Engineer: The surface this binder covers is a mostly helical patch on a bacterial DNA-binding protein, where hydrophobic side chains lie among acidic and polar ones. The design is an 83-residue minibinder.

Target: MHLIDANVLITAKNQYYPIDRIPEFWSWLAHMGTVGAVKMPLEILEEITGGTDDLAEWLSDDDTYDALFLNEEVDAVHVQAVINQYAPDLNDAELIKVGRDPFLIAYALADPVHRCLVTVEASKPTCQRANRRIPDVCNDVGVQWCNSFQMLATLNFSTNWRASLGA

Starting binder: MNLLRKIQEFYRRLDYVEFYKVLIIIQKLNELLKGKNQEIKLKNGSIEFFKNGKLISFIKMGYESLKKLHKDLEEAYEELKKQ

Backbone model:
């Protein structure tokens, strides 16, 4: 199961797969949600569905949302463990900067053998405190991670994916 | 709109910054309580109080109470730190 960050979808829409031009990616992604291969937890879905753009509209569609929704509550013990990997004493500005990343990592930490976190961030181990990158925090807590291109390769995306279901 | 989506929309009002602050202050309190064989845990929307490894009390909380909870725990920390 791949757990995707909001920036994976935002980057996909803005840079690679505009919804109006390459709808096959978005219908495939919803299908991957339906079969359980790709999920988004509530705290991450909220970052997108609160918007007013075409990505927010796509994700707010009842069938699309239900396909991608991870129906699970976060474990506060895992959130605490992840926050500790940033620093023991983060201030308000630092907590805002960290954002909702600790929730995504905590959901992956709940089943680290079967869950892989998908991120657009690159590793940079010299970053400290709230500037720490998702890959580096994942490594510290033992969470698998990959980039969006690795996810697509693993899940065998193609624009012809519907015809491939019949094969 | 189905029931699952109503639950999802309820969580849209989660103040994640206050949630993190509650976790942080619980950790700071637990450092002071370590020498007293006491521990505070956040579990299932409750604060659980342990003494000698046994649950002795708990307080249920709702999301709308996170700011009050954080403030109360900060006050307890400052009082305990004076001891």
């Amino acid at each position: 199961m791949h757990l995707i960050d909001a920036n994976v979808l935002i980057t996909a829409k803005n840079q690679y797969y505009p919804i109006d031009r390459i709808p096959e990616f978005w219908s495939w992604l919803a299908h991957m949600g339906t079969v359980g291969a790709v999920k988004m937890p509530l705290e991450i879905l909220e970052e997108i569905t609160g918007g007013t753009d075409d990505l927010a509209e796509w994700l707010s569609d009842d069938d699309t949302y239900d396909a991608l929704f991870l129906n699970e509550e976060v474990d506060a013990v895992h959130v605490q463990a992840v926050i500790n990997q940033y620093a023991p004493d983060l201030n308000d500005a630092e907590l805002i900067k960290v954002g909702r990343d600790p929730f995504l990592i905590a959901y992956a930490l709940a089943d680290p053998v079967h869950r892989c976190l998908v991120t657009v961030e690159a590793s940079k181990p010299t970053c400290q405190r709230a500037n720490r990158r998702i890959p580096d925090v994942c490594n510290d807590v033992g969470v698998q991670w990959c980039n969006s291109f690795q996810m697509l390769a693993t899940l065998n995306f193609s624009t012809n994916w519907r015809a491939s279901l019949g094969a | 709109m189905n029931l699952l989506r109503k639950i999802q929309e309820f969580y849209r009002r989660l103040d994640y910054v206050e949630f993190y602050k509650v976790l942080i202050i619980i950790q700071k309190l637990n450092e002071l309580l370590k020498g007293k064989n006491q521990e505070i845990k956040l579990k299932n929307g409750s604060i659980e109080f342990f003494k000698n490894g046994k649950l002795i009390s708990f307080i249920k909380m709702g999301y709308e109470s996170l700011k009050k909870l954080h403030k109360d725990l900060e006050e307890a920390y400052e009082e305990l730190k004076k001891q």

How do they meet?

Analyst: All structures and outcomes here are computed predictions, with no experimental check. The binder's second helix makes most of the starting interface. Its Tyr16 and Tyr20 lie against target Phe103, its Val17 touches target Leu95, and its Lys21 forms a salt bridge with target Asp92. From the first helix, binder Arg5 pairs with target Asp62.

Engineer: What happens with binder Tyr11 to Met, in the first helix?

Analyst: Predicted binding is essentially unchanged. Neither the aromatic ring nor the flexible methionine makes a steady contact in this pose, so there seems little to lose or gain. The starting sequence remains the working design.

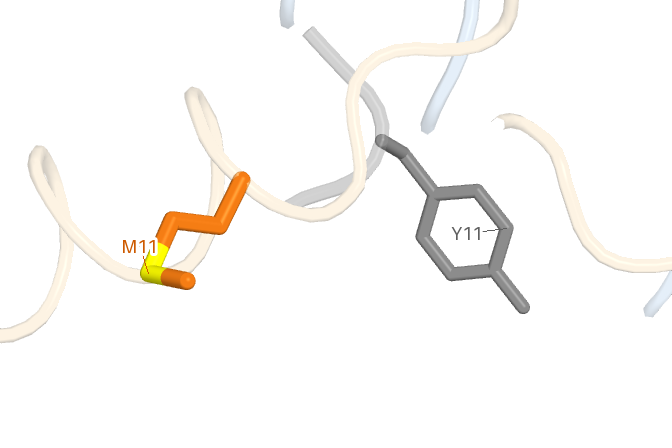
Binder Tyr11 to Met, with the old binder laid onto the new pose, the old side chain gray and the new orange; target residues, blue in close-ups, are too distant to draw. Only one of the repeated predictions is pictured each time, with dashes for its possible hydrogen bonds; the discussion ignores those that don't recur across predictions.

Engineer: And binder Ile7 to Thr, in the same helix?

Analyst: That replacement is predicted to stabilize the complex. Threonine is smaller and more polar than isoleucine, but neither holds a target contact, so the contacts don't explain the gain. Thr7 enters the working design.

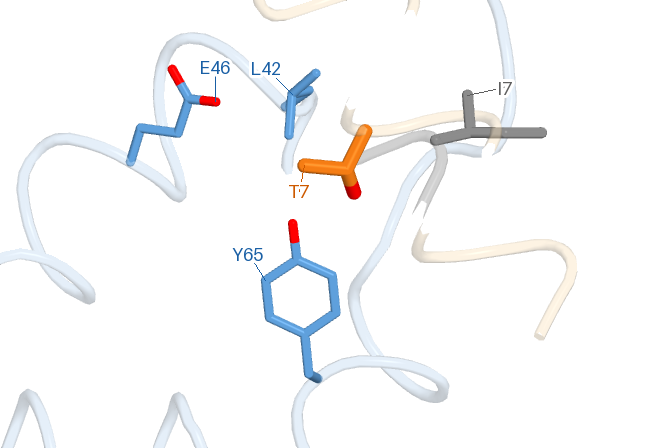
Binder Ile7 to Thr, with target Leu42, Glu46 and Tyr65.

Engineer: What about binder Arg5 to Glu, Gln27 to Asn and Leu42 to Phe together?

Analyst: Predicted binding is improved, and all three are carried forward. Arg5 has already lost its salt bridge in the working design, and Glu5 finds no partner either. In the second helix, Gln27 rests on target Gln80 and hydrogen bonds to Asn84, while the shorter Asn27 only grazes them. On the first strand, Phe42 lies against target Ala76, as the leucine does.

The pose shifts, bringing binder Thr7 against target Glu73 and binder Tyr11 against target Val74, while binder Asn44 gains a backbone hydrogen bond with Glu73. This engagement of a target loop may be the benefit, though no single replacement can be credited.

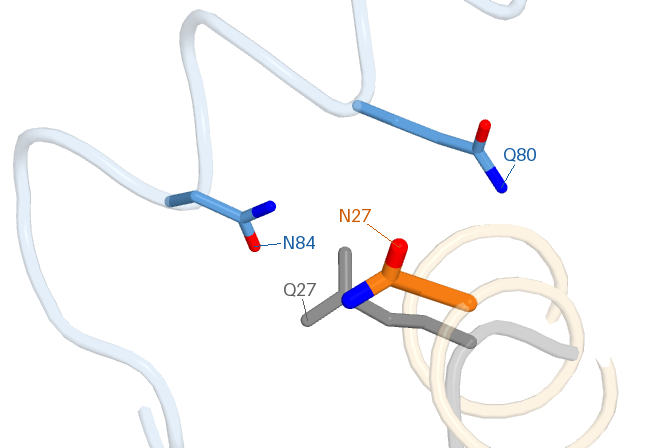
Binder Gln27 to Asn, with target Gln80 and Asn84.

Engineer: How does a variant with binder Tyr11 to Asn, Val17 to Tyr and Lys21 to Arg fare?

Analyst: It is expected to be a much weaker binder, so the working design stands. Asn11 loses the tyrosine's hydrogen bond to target Glu73 and its packing on Glu73 and Val74. Tyr17 keeps the valine's contacts with target Leu95 and Ile96 and adds a hydrogen bond to Asp92, while Arg21 preserves the salt bridge there. The binder moves and sheds other first-helix contacts, but the blame can't be divided among the replacements.

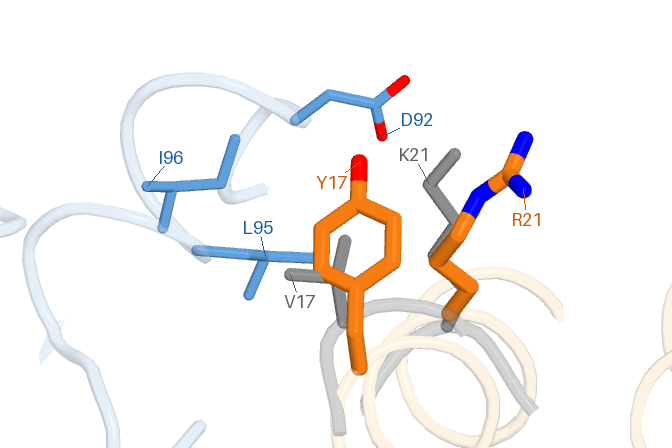
Binder Val17 to Tyr and Lys21 to Arg, with target Asp92, Leu95 and Ile96.

Engineer: Suppose the binder's second helix takes Tyr16 to Glu, Tyr20 to Trp and Ile24 to Trp.

Analyst: Predicted binding is sharply reduced, and the variant is dropped. In the working design, both tyrosines lie against target Phe103 and hydrogen bond to the target's backbone, and Ile24 touches target Ile83. The variant can't be placed reliably, so its contacts are unknown. Plausibly, a new charge and two bulky rings fit this largely hydrophobic patch poorly.

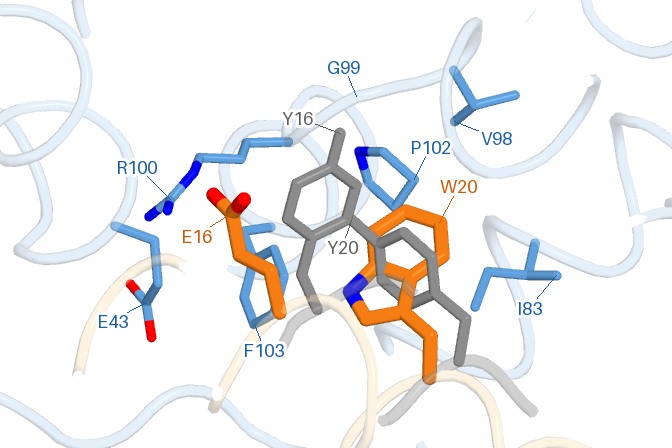
Binder Tyr20 to Trp and Tyr16 to Glu, laid onto the earlier pose, with target residues including Ile83, Gly99, Arg100 and Phe103.

Engineer: What do binder Leu3 to Met and Ser65 to Thr do?

Analyst: Together they are predicted to stabilize the complex, and both join the working design. Neither position, one in the first helix and one in a loop, has a steady target contact before or after. Binder Tyr16 gains packing against target Ile96, so the effect may be indirect, and its source isn't isolated.

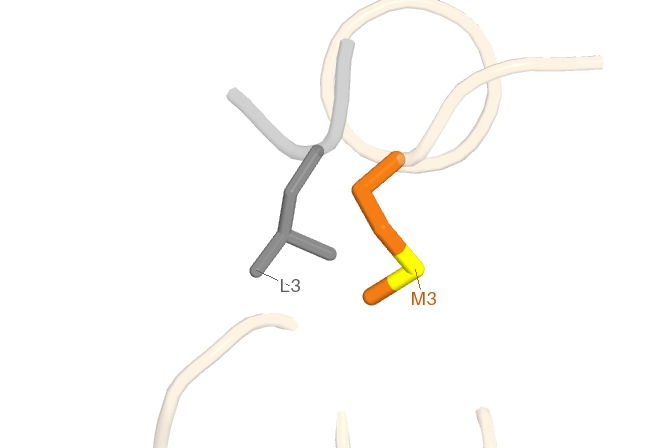
Binder Leu3 to Met, with the old binder laid onto the new pose and no target residue near enough to draw.

Engineer: And binder Val17 to Met alone?

Analyst: This is predicted to destabilize the complex severely, so Val17 stays. Methionine still touches target Leu95 and Ile96 and also reaches Asp92, but the pose shifts, and binder Tyr16 loses both its packing and its hydrogen bond with Ile96. The compact valine probably lets the helix settle in a way the longer side chain doesn't.

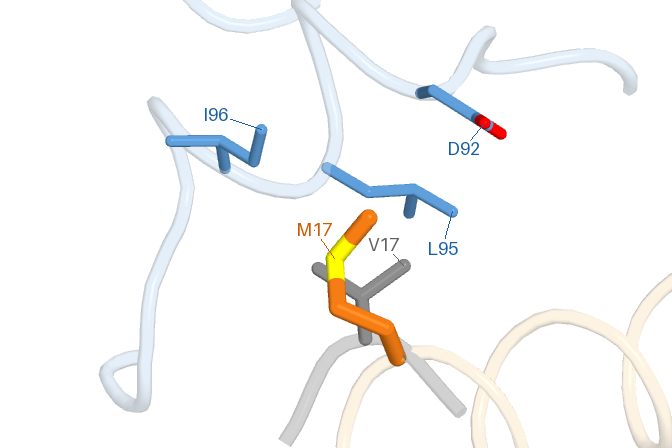
Binder Val17 to Met, with target Asp92, Leu95 and Ile96.

Engineer: What about binder Arg13 to Gly, in the first helix?

Analyst: Predicted binding is about the same. Arginine has no steady partner, whereas glycine makes a backbone hydrogen bond with target Glu46, and binder Leu4 meets target Phe69. These additions bring no clear benefit, and the working design keeps Arg13.

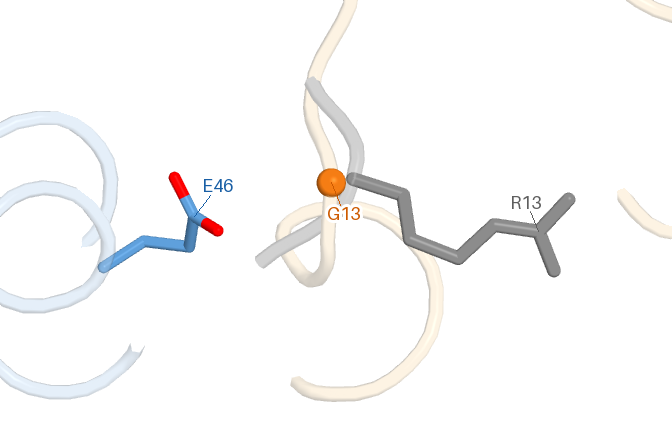
Binder Arg13 to Gly, with target Glu46.

Engineer: Nearby, how do binder Tyr11 to Asn and Arg12 to Phe turn out?

Analyst: Predicted binding is greatly reduced, and neither is kept. In the current working design, Tyr11 lies across target Leu42, Glu43 and Glu46, and Arg12 forms a salt bridge with Glu46. Neither new residue holds a contact. The binder repositions, and its Arg13 pairs with target Glu43 and Glu73, apparently without making up the loss.

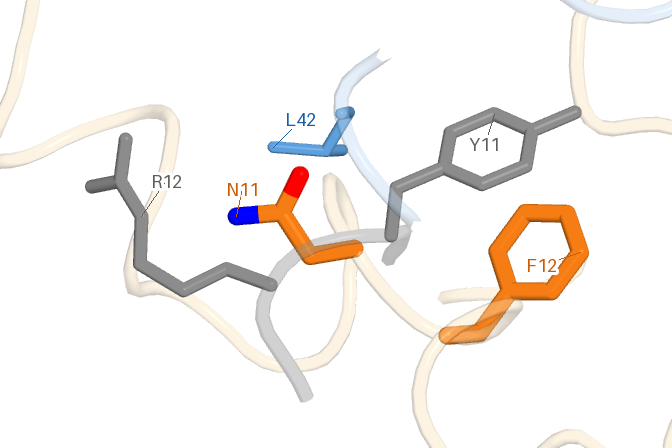
Binder Tyr11 to Asn and Arg12 to Phe, with target Leu42 and the old binder laid onto the new pose.

Engineer: Back in the second helix, what follows from binder Leu23 to Val?

Analyst: The variant is expected to be a far weaker binder, so Leu23 stays. Leucine sits on target Ala76 and Val79, while valine meets Gln80 and Ile83 in a shifted pose. Binder Tyr16 and Val17 both lose target Ile96. Leucine's extra reach may hold the helix in register, and valine is also generally less favorable in helices.

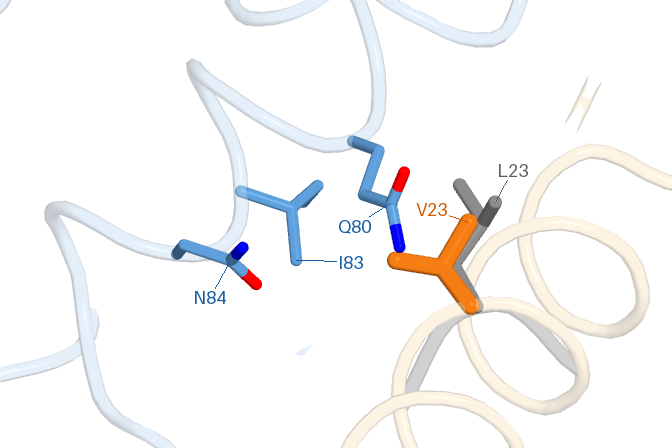
Binder Leu23 to Val, with target Gln80, Ile83 and Asn84 and the old binder laid onto the new pose.

Engineer: And binder Tyr11 to Leu by itself?

Analyst: It is predicted to destabilize the complex greatly, and Tyr11 is retained. Leucine keeps none of the ring's contacts with target Leu42, Glu43 and Glu46. The pose changes, and binder Tyr16 again loses target Ile96. Methionine is tolerated in the starting design, where position 11 has no steady contact, so the tyrosine seems to matter once it joins the interface.

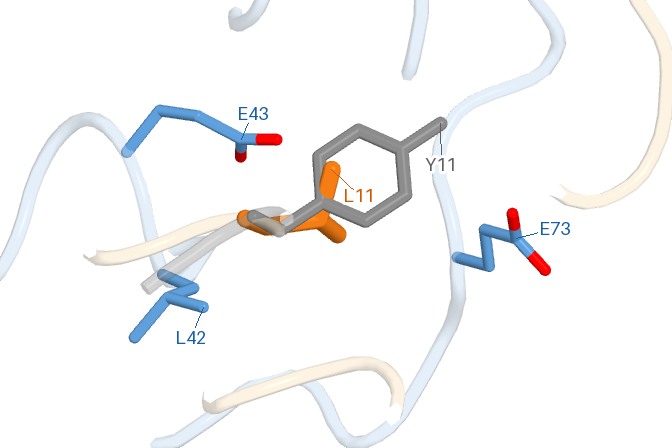
Binder Tyr11 to Leu, with target Leu42, Glu43 and Glu73 and the old binder laid onto the new pose.

Engineer: What about binder Phe19 to Tyr with Asn44 to His?

Analyst: They leave predicted binding practically unchanged and aren't adopted. Either ring at position 19 rests against target Phe103. In the binder's loop, His44 trades the backbone hydrogen bond with target Glu73 for a bond to the backbone of Glu72, while still touching Glu73. It looks like an even exchange.

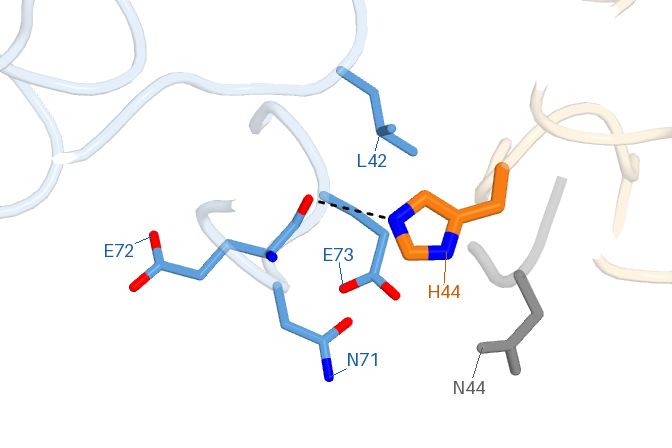
Binder Asn44 to His, with target Leu42, Asn71, Glu72 and Glu73 and the old binder laid onto the new pose.

Engineer: Take binder Thr7 to Tyr, Arg12 to Thr and Tyr16 to Gln.

Analyst: That variant is expected to be a weaker binder and is set aside. Tyr7 packs against target Leu42 and Glu73, where threonine only brushes Leu42. However, Thr12 gives up the salt bridge to target Glu46, and Gln16 keeps target Gly99 and Phe103 but loses Ile96 and Arg100. Those losses probably outweigh the added first-helix packing, though their shares are unknown.

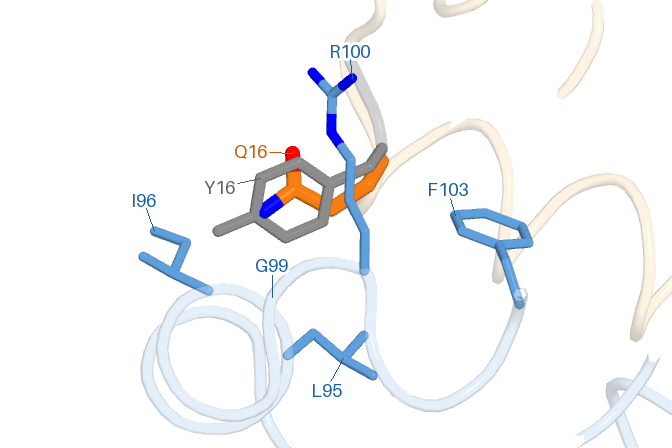
Binder Tyr16 to Gln, with target Leu95, Ile96, Gly99, Arg100 and Phe103.

Engineer: How about binder Tyr11 to Val, Val17 to Trp and Lys21 to Tyr?

Analyst: Predicted binding is heavily reduced, and the working design stands. No dependable pose emerges. The replacements remove the ring lying on target Leu42, add bulk beside target Leu95 and Ile96, and take away the charge paired with target Asp92. Any of these could contribute.

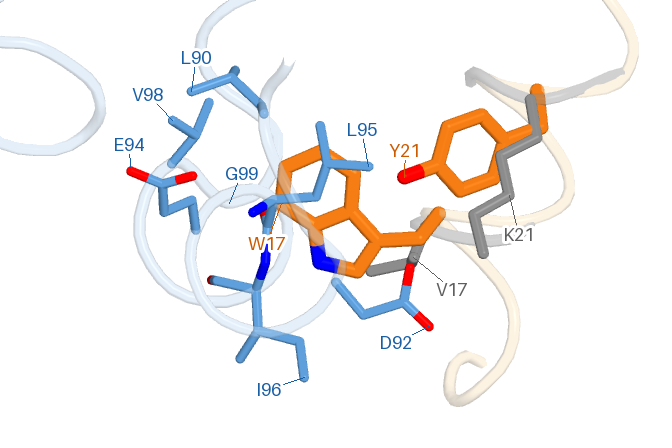
Binder Val17 to Trp and Lys21 to Tyr, laid onto the earlier pose, with target residues including Asp92, Leu95 and Ile96.

Engineer: What does binder Gln8 to Tyr do in the first helix?

Analyst: It has no clear effect on predicted binding, and Gln8 stays. A hydrogen bond to target Tyr65 gives way to ring packing on the same residue, suggesting that either interaction serves here.

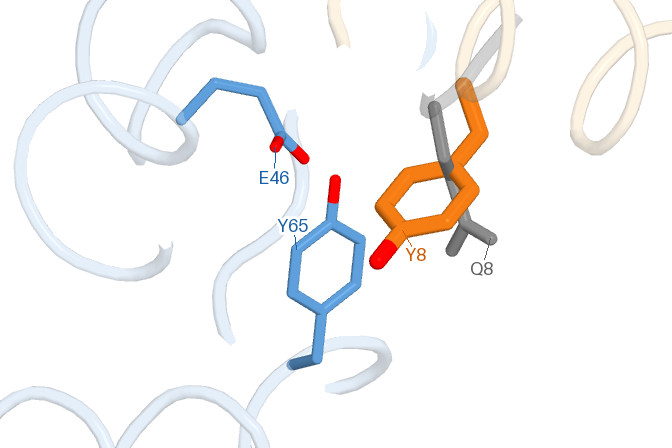
Binder Gln8 to Tyr, with target Glu46 and Tyr65.

Engineer: And binder Tyr11 to Lys with Tyr20 to Met?

Analyst: The pair is predicted to destabilize the complex and isn't kept. Lys11 loses the tyrosine's packing and finds no steady partner. In a shifted pose, Met20 retains target Ile83, Pro102 and Phe103 and swaps Val79 for Leu95, but it has no hydroxyl to bond with the backbone of target Gly99. Either replacement could be responsible.

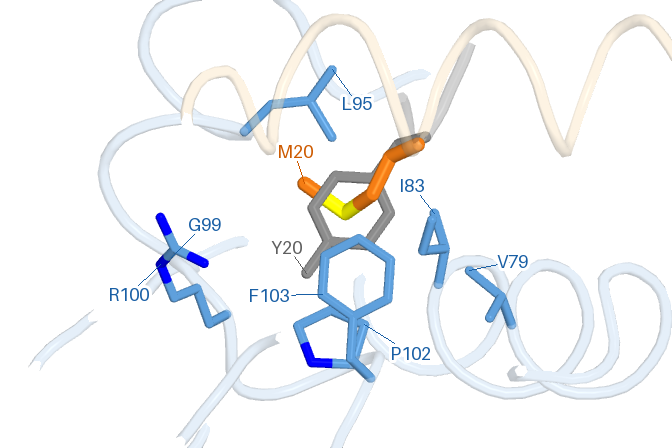
Binder Tyr20 to Met, with target residues including Val79, Ile83, Gly99, Pro102 and Phe103.

Engineer: What comes of binder Asn27 to Gln, Asn37 to Gly and Gln38 to Lys?

Analyst: Predicted binding is roughly unchanged, so none is carried forward. Asn27 now hydrogen bonds to target Gln80 and the backbone of Ala76, whereas Gln27 leans on Gln80 and bonds to Asn84. Either amide apparently finds a partner. Binder positions 37 and 38, in a loop and the first strand, have no steady contact either way.

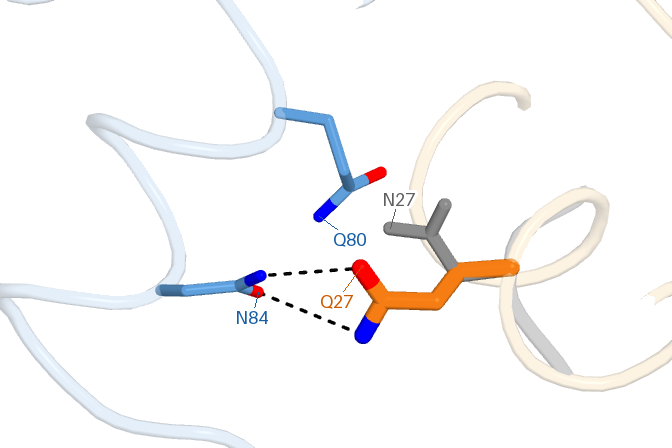
Binder Asn27 to Gln, with target Gln80 and Asn84 and the old binder laid onto the new pose.

Engineer: And binder Val17 to Tyr on its own?

Analyst: It is expected to be a much weaker binder, so valine is retained. Tyrosine keeps target Leu95 and Ile96 and adds packing and a hydrogen bond with Asp92, yet binder Tyr16 loses its packing on Ile96. That small change hardly explains so large a drop, but together with methionine it suggests that extra bulk suits this position poorly.

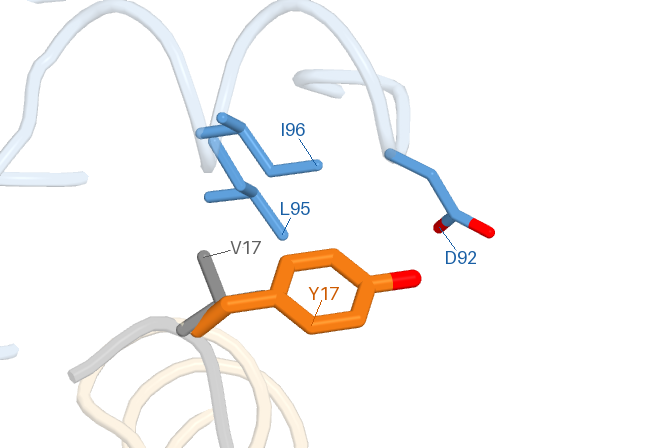
Binder Val17 to Tyr, with target Asp92, Leu95 and Ile96.

Engineer: Which design is best overall?

Analyst: The working design, carrying Leu3 to Met, Arg5 to Glu, Ile7 to Thr, Gln27 to Asn, Leu42 to Phe and Ser65 to Thr. Its predicted binding is greatly improved over the start, and its interface is modelled with confidence.

Final binder: MNMLEKTQEFYRRLDYVEFYKVLIIINKLNELLKGKNQEIKFKNGSIEFFKNGKLISFIKMGYETLKKLHKDLEEAYEELKKQ

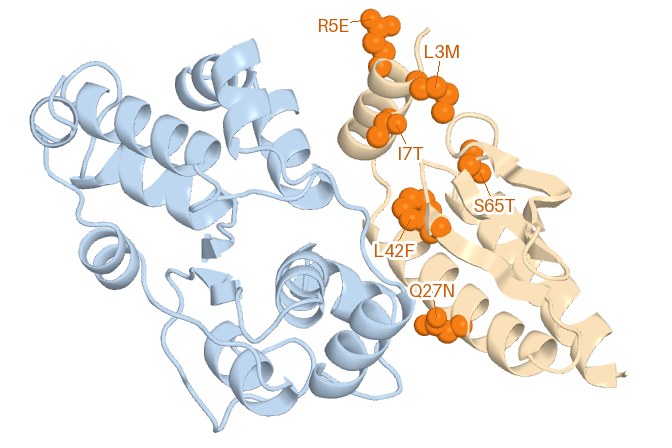
The whole final complex, with the target pale blue, the binder pale orange and side chains that differ from the start as orange spheres.

Engineer: So what does this target want from a binder?

Analyst: The predictions favor a second helix that combines hydrophobic packing with hydrogen bonds to the target's backbone. Binder Tyr16 and Tyr20 do both around target Phe103, although neither is replaced in isolation. Single replacements support a compact Val17 against target Leu95 and Ile96, and Leu23 reaching target Ala76 and Val79. They also support the first helix's Tyr11, once it lies across target Leu42, Glu43 and Glu46.

Around that core, the favored design pairs binder Arg12 and Lys21 with target Glu46 and Asp92, while binder positions 8, 19, 27 and 44 tolerate alternatives that keep a contact. The gains come from replacements outside the core, often with no clear contact explanation. Within it, the predictions argue against enlarging Val17, shortening Leu23 or removing the interface tyrosines, even when new contacts appear in exchange.